Engineer: The target is a DUF2187 domain-containing protein from Lacticaseibacillus: MAKITVQPGDVLTAKVHEDMKKQFKGKVMKNYEHAAMLEITEFDAATDGPNIPELNGRIVVSLKNVRAVNGKRVAKGDEVVPVPTEEPETPMRKRA

The starting nanobody is: QVQLQESGGGLVQAGGSLRLSCAASGRTSDILLAGWFRQAPGKEREFVAAILLNYNFTYDADSVKGRFAISRDNAKNTVYLQMNSLKPEDTAVYYCAAIVSKRISIRTVDYDYWGQGTQVTVSS

Computed backbone of the complex, before any changes:
Amino acid sequence: MAKITVQPGDVLTAKVHEDMKKQFKGKVMKNYEHAAMLEITEFDAATDGPNIPELNGRIVVSLKNVRAVNGKRVAKGDEVVPVPTEEPETPMRKRA
Amino acid sequence: QVQLQESGGGLVQAGGSLRLSCAASGRTSDILLAGWFRQAPGKEREFVAAILLNYNFTYDADSVKGRFAISRDNAKNTVYLQMNSLKPEDTAVYYCAAIVSKRISIRTVDYDYWGQGTQVTVSS
Repeated sequence: MAKITVQPGDVLTAKVHEDMKKQFKGKVMKNYEHAAMLEITEFDAATDGPNIPELNGRIVVSLKNVRAVNGKRVAKGDEVVPVPTEEPETPMRKRA
Repeated sequence: QVQLQESGGGLVQAGGSLRLSCAASGRTSDILLAGWFRQAPGKEREFVAAILLNYNFTYDADSVKGRFAISRDNAKNTVYLQMNSLKPEDTAVYYCAAIVSKRISIRTVDYDYWGQGTQVTVSS
């Protein structure tokens, strides 16, 4: 089992439970202790196109939902962790 | 098939403005994303701006943010790039591009269709 680091500028592949129906890619804008804010840069237009303007093209994802970092697949049991580039914060990820 | 034709390039002094146009023809209803790229001599083609047509949602490269604005005129199948506060480093051939594929990729050069390019030269 390995630790995989992420930092601003990395491209993450993610699958989340809400806000985006399909797997998508985003570029890390900011790290938090257990999450990252991503600019959404690749997505399924037919399914998730409507979600882009609602999210203002940005999404905070739990690092547990990251499937790949810069094209390198995250294996079962691996852990994705931030590289310290700024002090971690608890993200405010409420929609309702 | 989609055909793209750029226009509006030229010579302009630093601090000036230009508006580039991209006219689309053919199966234009299939276009999901339209964008602008540029290529300066000796450099790789780079992303400038894009618009997600059905939602009027825009992306801008950091180097042009606040200075350039992408927009559309759906009645004419035309996308525009308004370029303000131009700098010598904006000198490049500007290309219009379009994605018709359902999988969108905004900032890469993997667009489905490309125009022939229009030269923009910014003098100091």

Analyst: Each effect is judged from a predicted structure, so structures and outcomes alike are computed, not measured.

Engineer: Numbering each chain sequentially, is the nanobody predicted to bind better with phenylalanine 57 to tryptophan, in CDR2?

Analyst: No, it is predicted to be far worse. Phe57 rests against the target's helical Ile52 and Pro53 and the loop residues Asn56 and Gly57. With tryptophan, the binder has no reliable placement, perhaps because the double ring is too bulky.

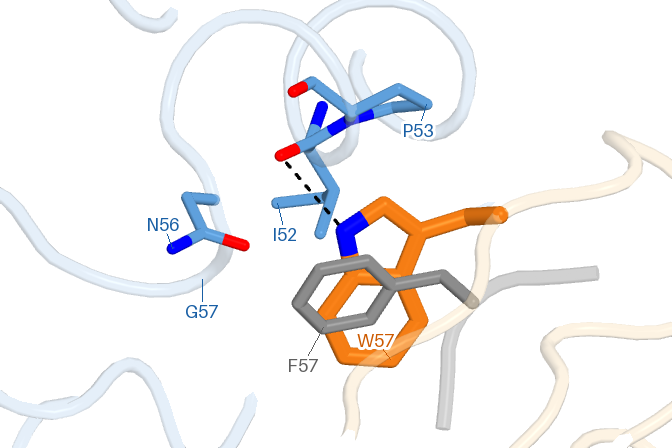
Phenylalanine 57 to tryptophan, with the old side chain gray, the new one orange, and target Ile52, Pro53, Asn56 and Gly57 blue. Here and below, any dashes link polar atoms that lie close in one sampled model; the text follows the consensus of the predictions, so the two can differ.

Engineer: Does phenylalanine 57 to asparagine make a stronger binder or a weaker one?

Analyst: A much weaker one is predicted, with no trustworthy bound arrangement. A small polar amide probably cannot replace the ring against the target's nonpolar Ile52 and Pro53.

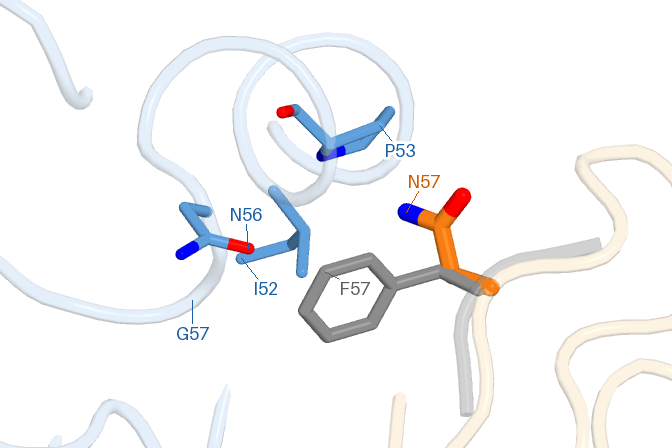
Phenylalanine 57 to asparagine, overlaid on the earlier pose, with target Ile52, Pro53, Asn56 and Gly57.

Engineer: What does tyrosine 59 to tryptophan, also in CDR2, do to binding strength?

Analyst: Predicted strength is about the same, so tyrosine stays. Tryptophan preserves the hydrogen bond to the backbone of target Ile40 and adds packing against Glu39, Phe43 and Ile52. Binder Asp62 also gains a salt bridge to target Lys27, yet these extra contacts bring no clear benefit.

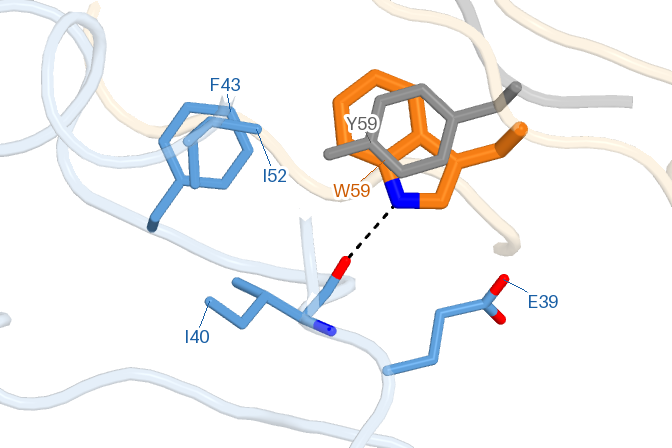
Tyrosine 59 to tryptophan, with target Glu39, Ile40, Phe43 and Ile52.

Engineer: Would you expect isoleucine 104 to phenylalanine, in CDR3, to destabilise the complex?

Analyst: Yes, severe destabilisation is expected. Ile104 makes a backbone hydrogen bond with the target's strand residue Phe43 and nestles against Phe43 and Ala45. The mutant's position is uncertain, which suggests that a rigid ring fits poorly where the backbones meet.

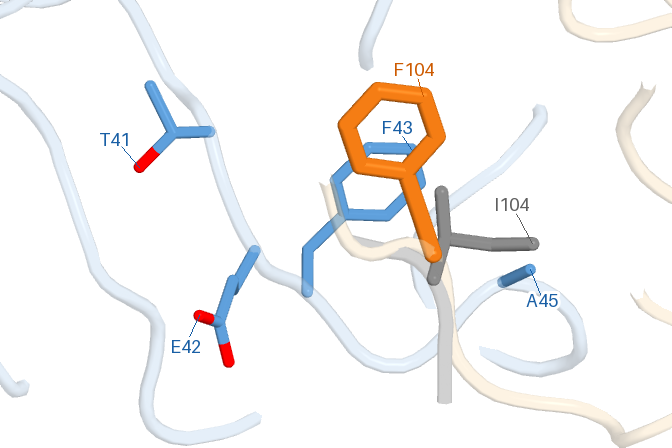
Isoleucine 104 to phenylalanine, with target Thr41, Glu42, Phe43 and Ala45.

Engineer: Can isoleucine 104 to glutamate be regarded as beneficial?

Analyst: No, it is predicted to be very detrimental, and no convincing complex emerges. Pressing a charge against target Phe43 and Ala45 would probably strip away its water without supplying a partner.

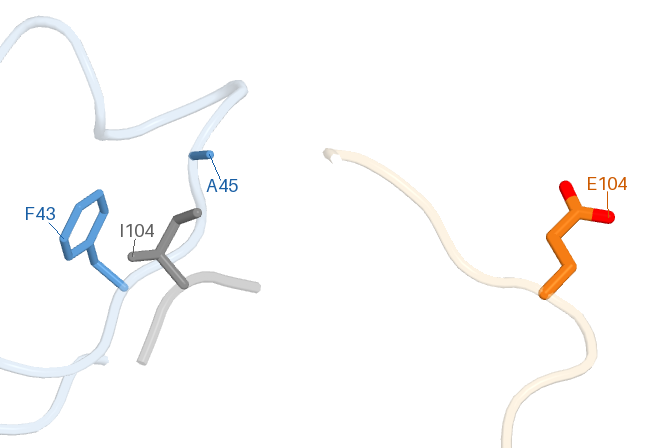
Isoleucine 104 to glutamate, overlaid on the earlier pose, with target Phe43 and Ala45.

Engineer: Is the mutant with tyrosine 55 to leucine, in CDR2, predicted to be the better binder?

Analyst: No, the prediction is far worse. Tyr55 covers Gly49, Pro50 and Pro53 on the target's helix, while the mutant cannot be placed with confidence. Aromatic faces often sit well on glycine and proline, and branched leucine may be a poor substitute.

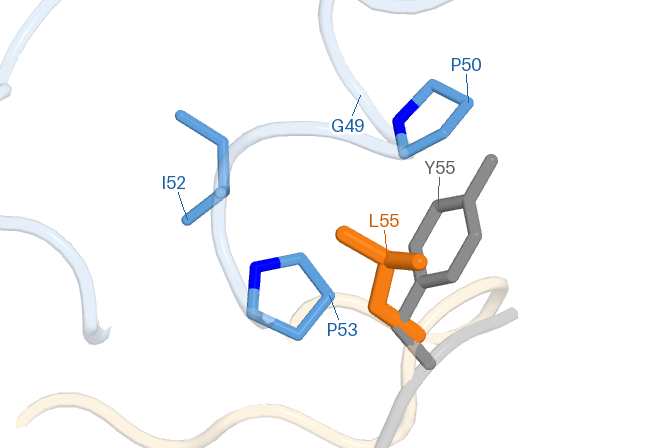
Tyrosine 55 to leucine, overlaid on the earlier pose, with target Gly49, Pro50, Ile52 and Pro53.

Engineer: Which describes phenylalanine 57 to leucine: stronger than the best design so far, or weaker?

Analyst: Far weaker, as modelled. The ring's packing on the target's helix and loop gives way to an unresolved binding mode. Leucine is also nonpolar, so hydrophobicity alone seems insufficient here.

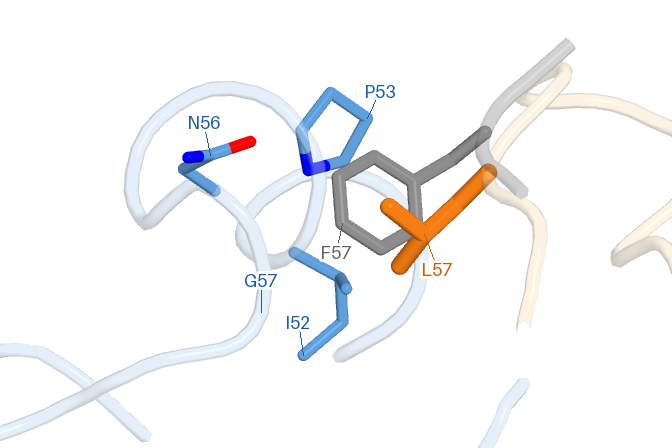
Phenylalanine 57 to leucine, with target Ile52, Pro53, Asn56 and Gly57.

Engineer: What is the impact of leucine 52 to phenylalanine, in CDR2?

Analyst: Computed binding strength falls sharply. Binder Leu52 touches both Phe43 on the target's strand and Ile52 on its helix. The mutant finds no dependable fit, possibly because a ring crowds that space.

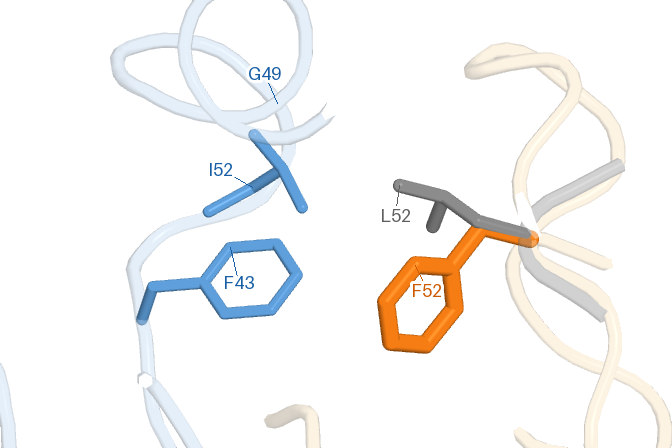
Leucine 52 to phenylalanine, overlaid on the earlier pose, with target Phe43, Gly49 and Ile52.

Engineer: Would isoleucine 104 to lysine destabilise the complex?

Analyst: Yes, it is predicted to be much less stable, with no well-defined pose. Both charges fare badly here, consistent with target Phe43 and Ala45 needing a nonpolar neighbour.

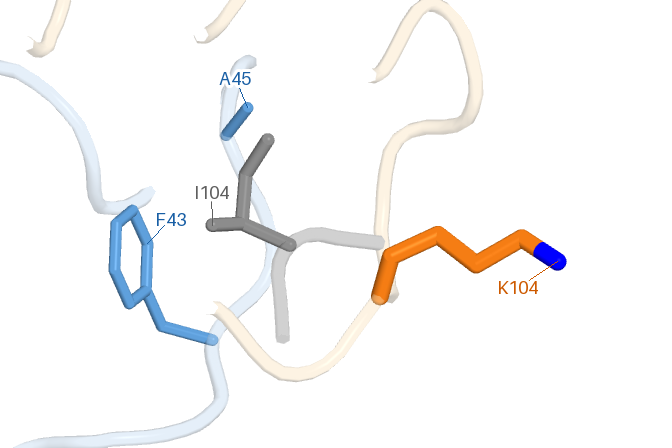
Isoleucine 104 to lysine, overlaid on the earlier pose, with target Phe43 and Ala45.

Engineer: Does aspartate 110 to asparagine, in CDR3, help engage the target?

Analyst: Yes, it is predicted to help, and this mutant becomes the best design so far. Neither residue touches the target consistently, so contacts don't explain the gain. Removing a negative charge might suit the acidic target strand or alter the loop's shape.

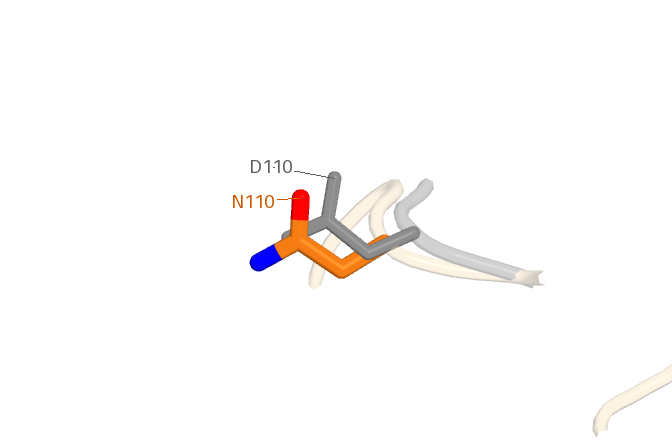
Aspartate 110 to asparagine, with no target residue near enough to draw.

Engineer: With Asn110 in place, is phenylalanine 57 to leucine predicted to bind better?

Analyst: No, it is again predicted to be far worse. Leucine reaches target Asn56 but gives up Ile52, Pro53 and Gly57. Binder Tyr59 loses its hydrogen bond to target Ile40, and binder Ile106 its packing against target Phe43. A new salt bridge from binder Asp62 to target Lys27 apparently cannot compensate.

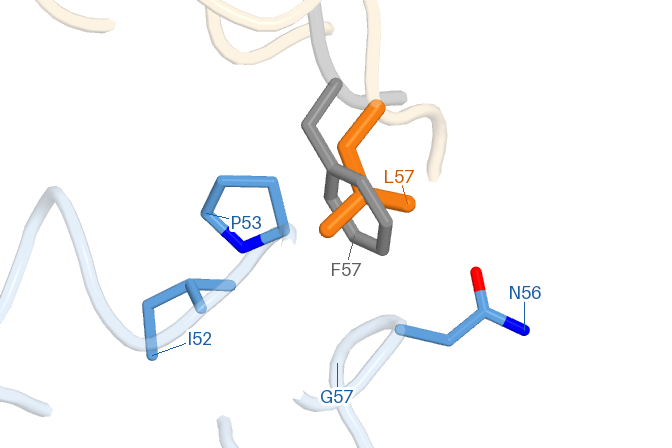
Phenylalanine 57 to leucine, beside target Ile52, Pro53, Asn56 and Gly57.

Engineer: Does leucine 33 to alanine, in CDR1, give a stronger or weaker binder?

Analyst: A stronger one is predicted, so Ala33 is carried forward with Asn110. Position 33 has no lasting target contact before or after, and binder Ile106 actually loses packing against target Thr41 and Phe43. The contacts leave the gain unexplained, though a smaller residue might let the binding loops settle differently.

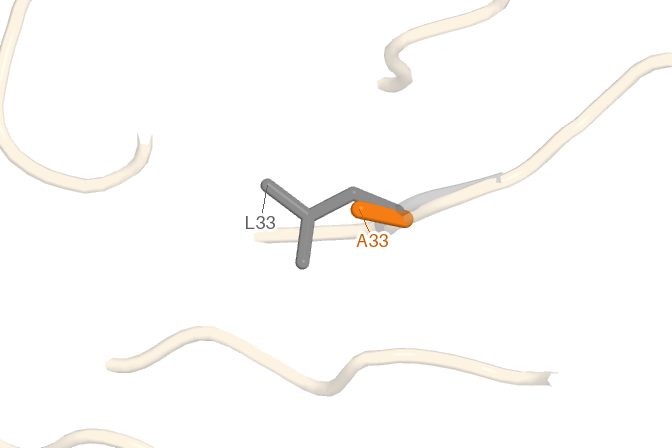
Leucine 33 to alanine, with no target residue near enough to draw.

Engineer: How does tyrosine 59 to phenylalanine affect binding strength?

Analyst: Predicted strength decreases. Tyr59 now leans on target Glu39 as well as bonding to the Ile40 backbone, whereas phenylalanine only grazes Ile40 and Ile52. The missing hydroxyl is the likely cause. Elsewhere, binder Ser105 loses its hydrogen bond to target Glu42, although binder Phe57 gains contact with target Pro53 and binder Arg107 no longer sits near the like-charged target Lys27.

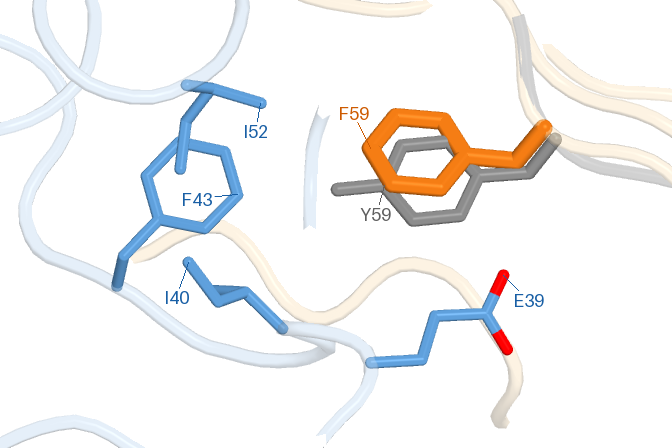
Tyrosine 59 to phenylalanine, with target Glu39, Ile40, Phe43 and Ile52.

Engineer: Would you expect serine 105 to arginine, in CDR3, to destabilise the complex?

Analyst: No, expected stability is about the same, and serine stays. Both residues lie against target Glu42, with arginine trading serine's hydrogen bond for a salt bridge. Binder Arg103 already pairs with that glutamate, so a second charge may add little.

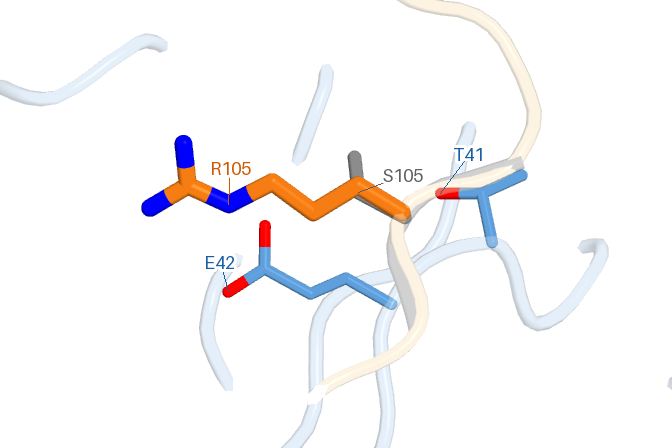
Serine 105 to arginine, with target Thr41 and Glu42.

Engineer: Is isoleucine 104 to tyrosine beneficial for engaging the target?

Analyst: No, it is modelled as highly detrimental. Tyrosine keeps the backbone bond and the packing on target Phe43 and Ala45, while binder Arg103 loses packing against target Glu42. That hardly explains so large a drop, but the phenylalanine result also suggests that rings fit poorly here.

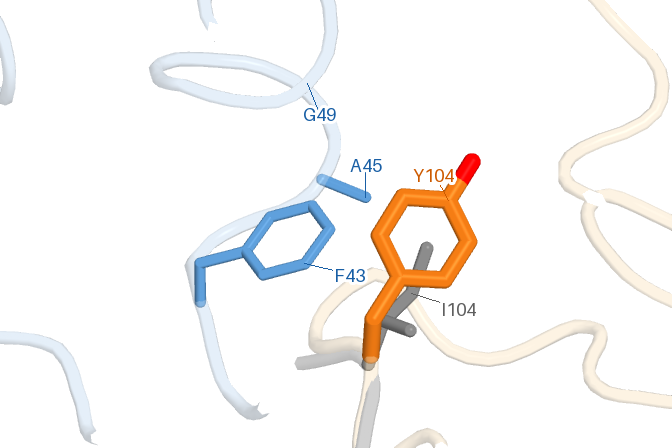
Isoleucine 104 to tyrosine, with target Phe43, Ala45 and Gly49.

Engineer: Is leucine 52 to tyrosine predicted to give the better binder?

Analyst: No, a far worse one is predicted. Tyrosine still meets target Phe43 and Ile52 and adds Gly49, so lost contacts are not the explanation. As with phenylalanine, the ring may be too large.

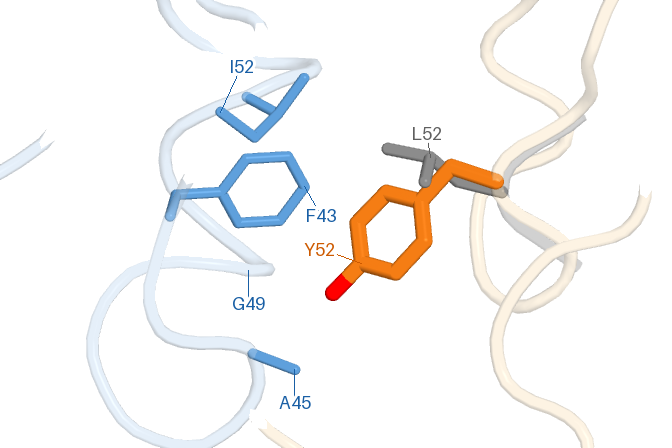
Leucine 52 to tyrosine, with target Phe43, Ala45, Gly49 and Ile52.

Engineer: Which design is best overall?

Analyst: The one combining aspartate 110 to asparagine with leucine 33 to alanine. It is predicted to bind far better than the start, with a confidently modelled interface.

Its sequence is: QVQLQESGGGLVQAGGSLRLSCAASGRTSDILAAGWFRQAPGKEREFVAAILLNYNFTYDADSVKGRFAISRDNAKNTVYLQMNSLKPEDTAVYYCAAIVSKRISIRTVNYDYWGQGTQVTVSS

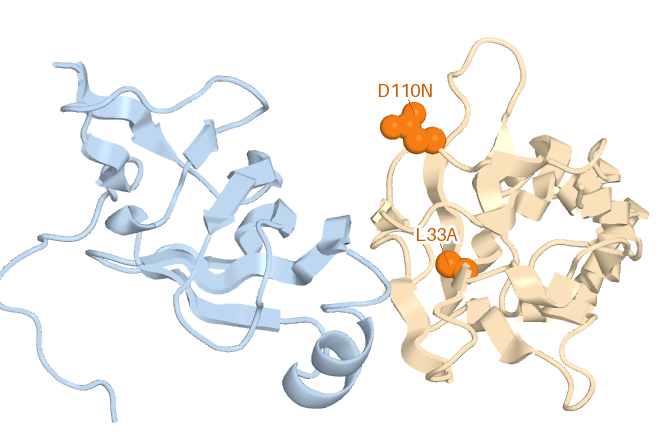
The final complex, with the target pale blue, the binder pale orange, and the changed side chains, Ala33 and Asn110, as orange spheres.

Engineer: What does this target want from a binder?

Analyst: The predictions favor a CDR3 whose backbone at Lys102, Ile104 and Ile106 pairs with target Ala45, Phe43 and Thr41. Binder Arg103 and Arg107 supply positive partners for target Glu42 and Glu39, and position 105 accepts serine or arginine.

They also favor aliphatic binder residues, Leu52 and Ile104, against target Phe43, and single aromatic rings, Tyr55 and Phe57, over the target's helix and adjoining loop. Binder position 59 does best with an aromatic hydrogen-bond donor, tyrosine or tryptophan, for the backbone of target Ile40. Outside the direct contacts, alanine at 33 and asparagine at 110 are preferred.

The predictions argue against rings at binder positions 52 and 104, either charge at 104, leucine at 55, a smaller or larger residue at 57, and losing the donor at 59.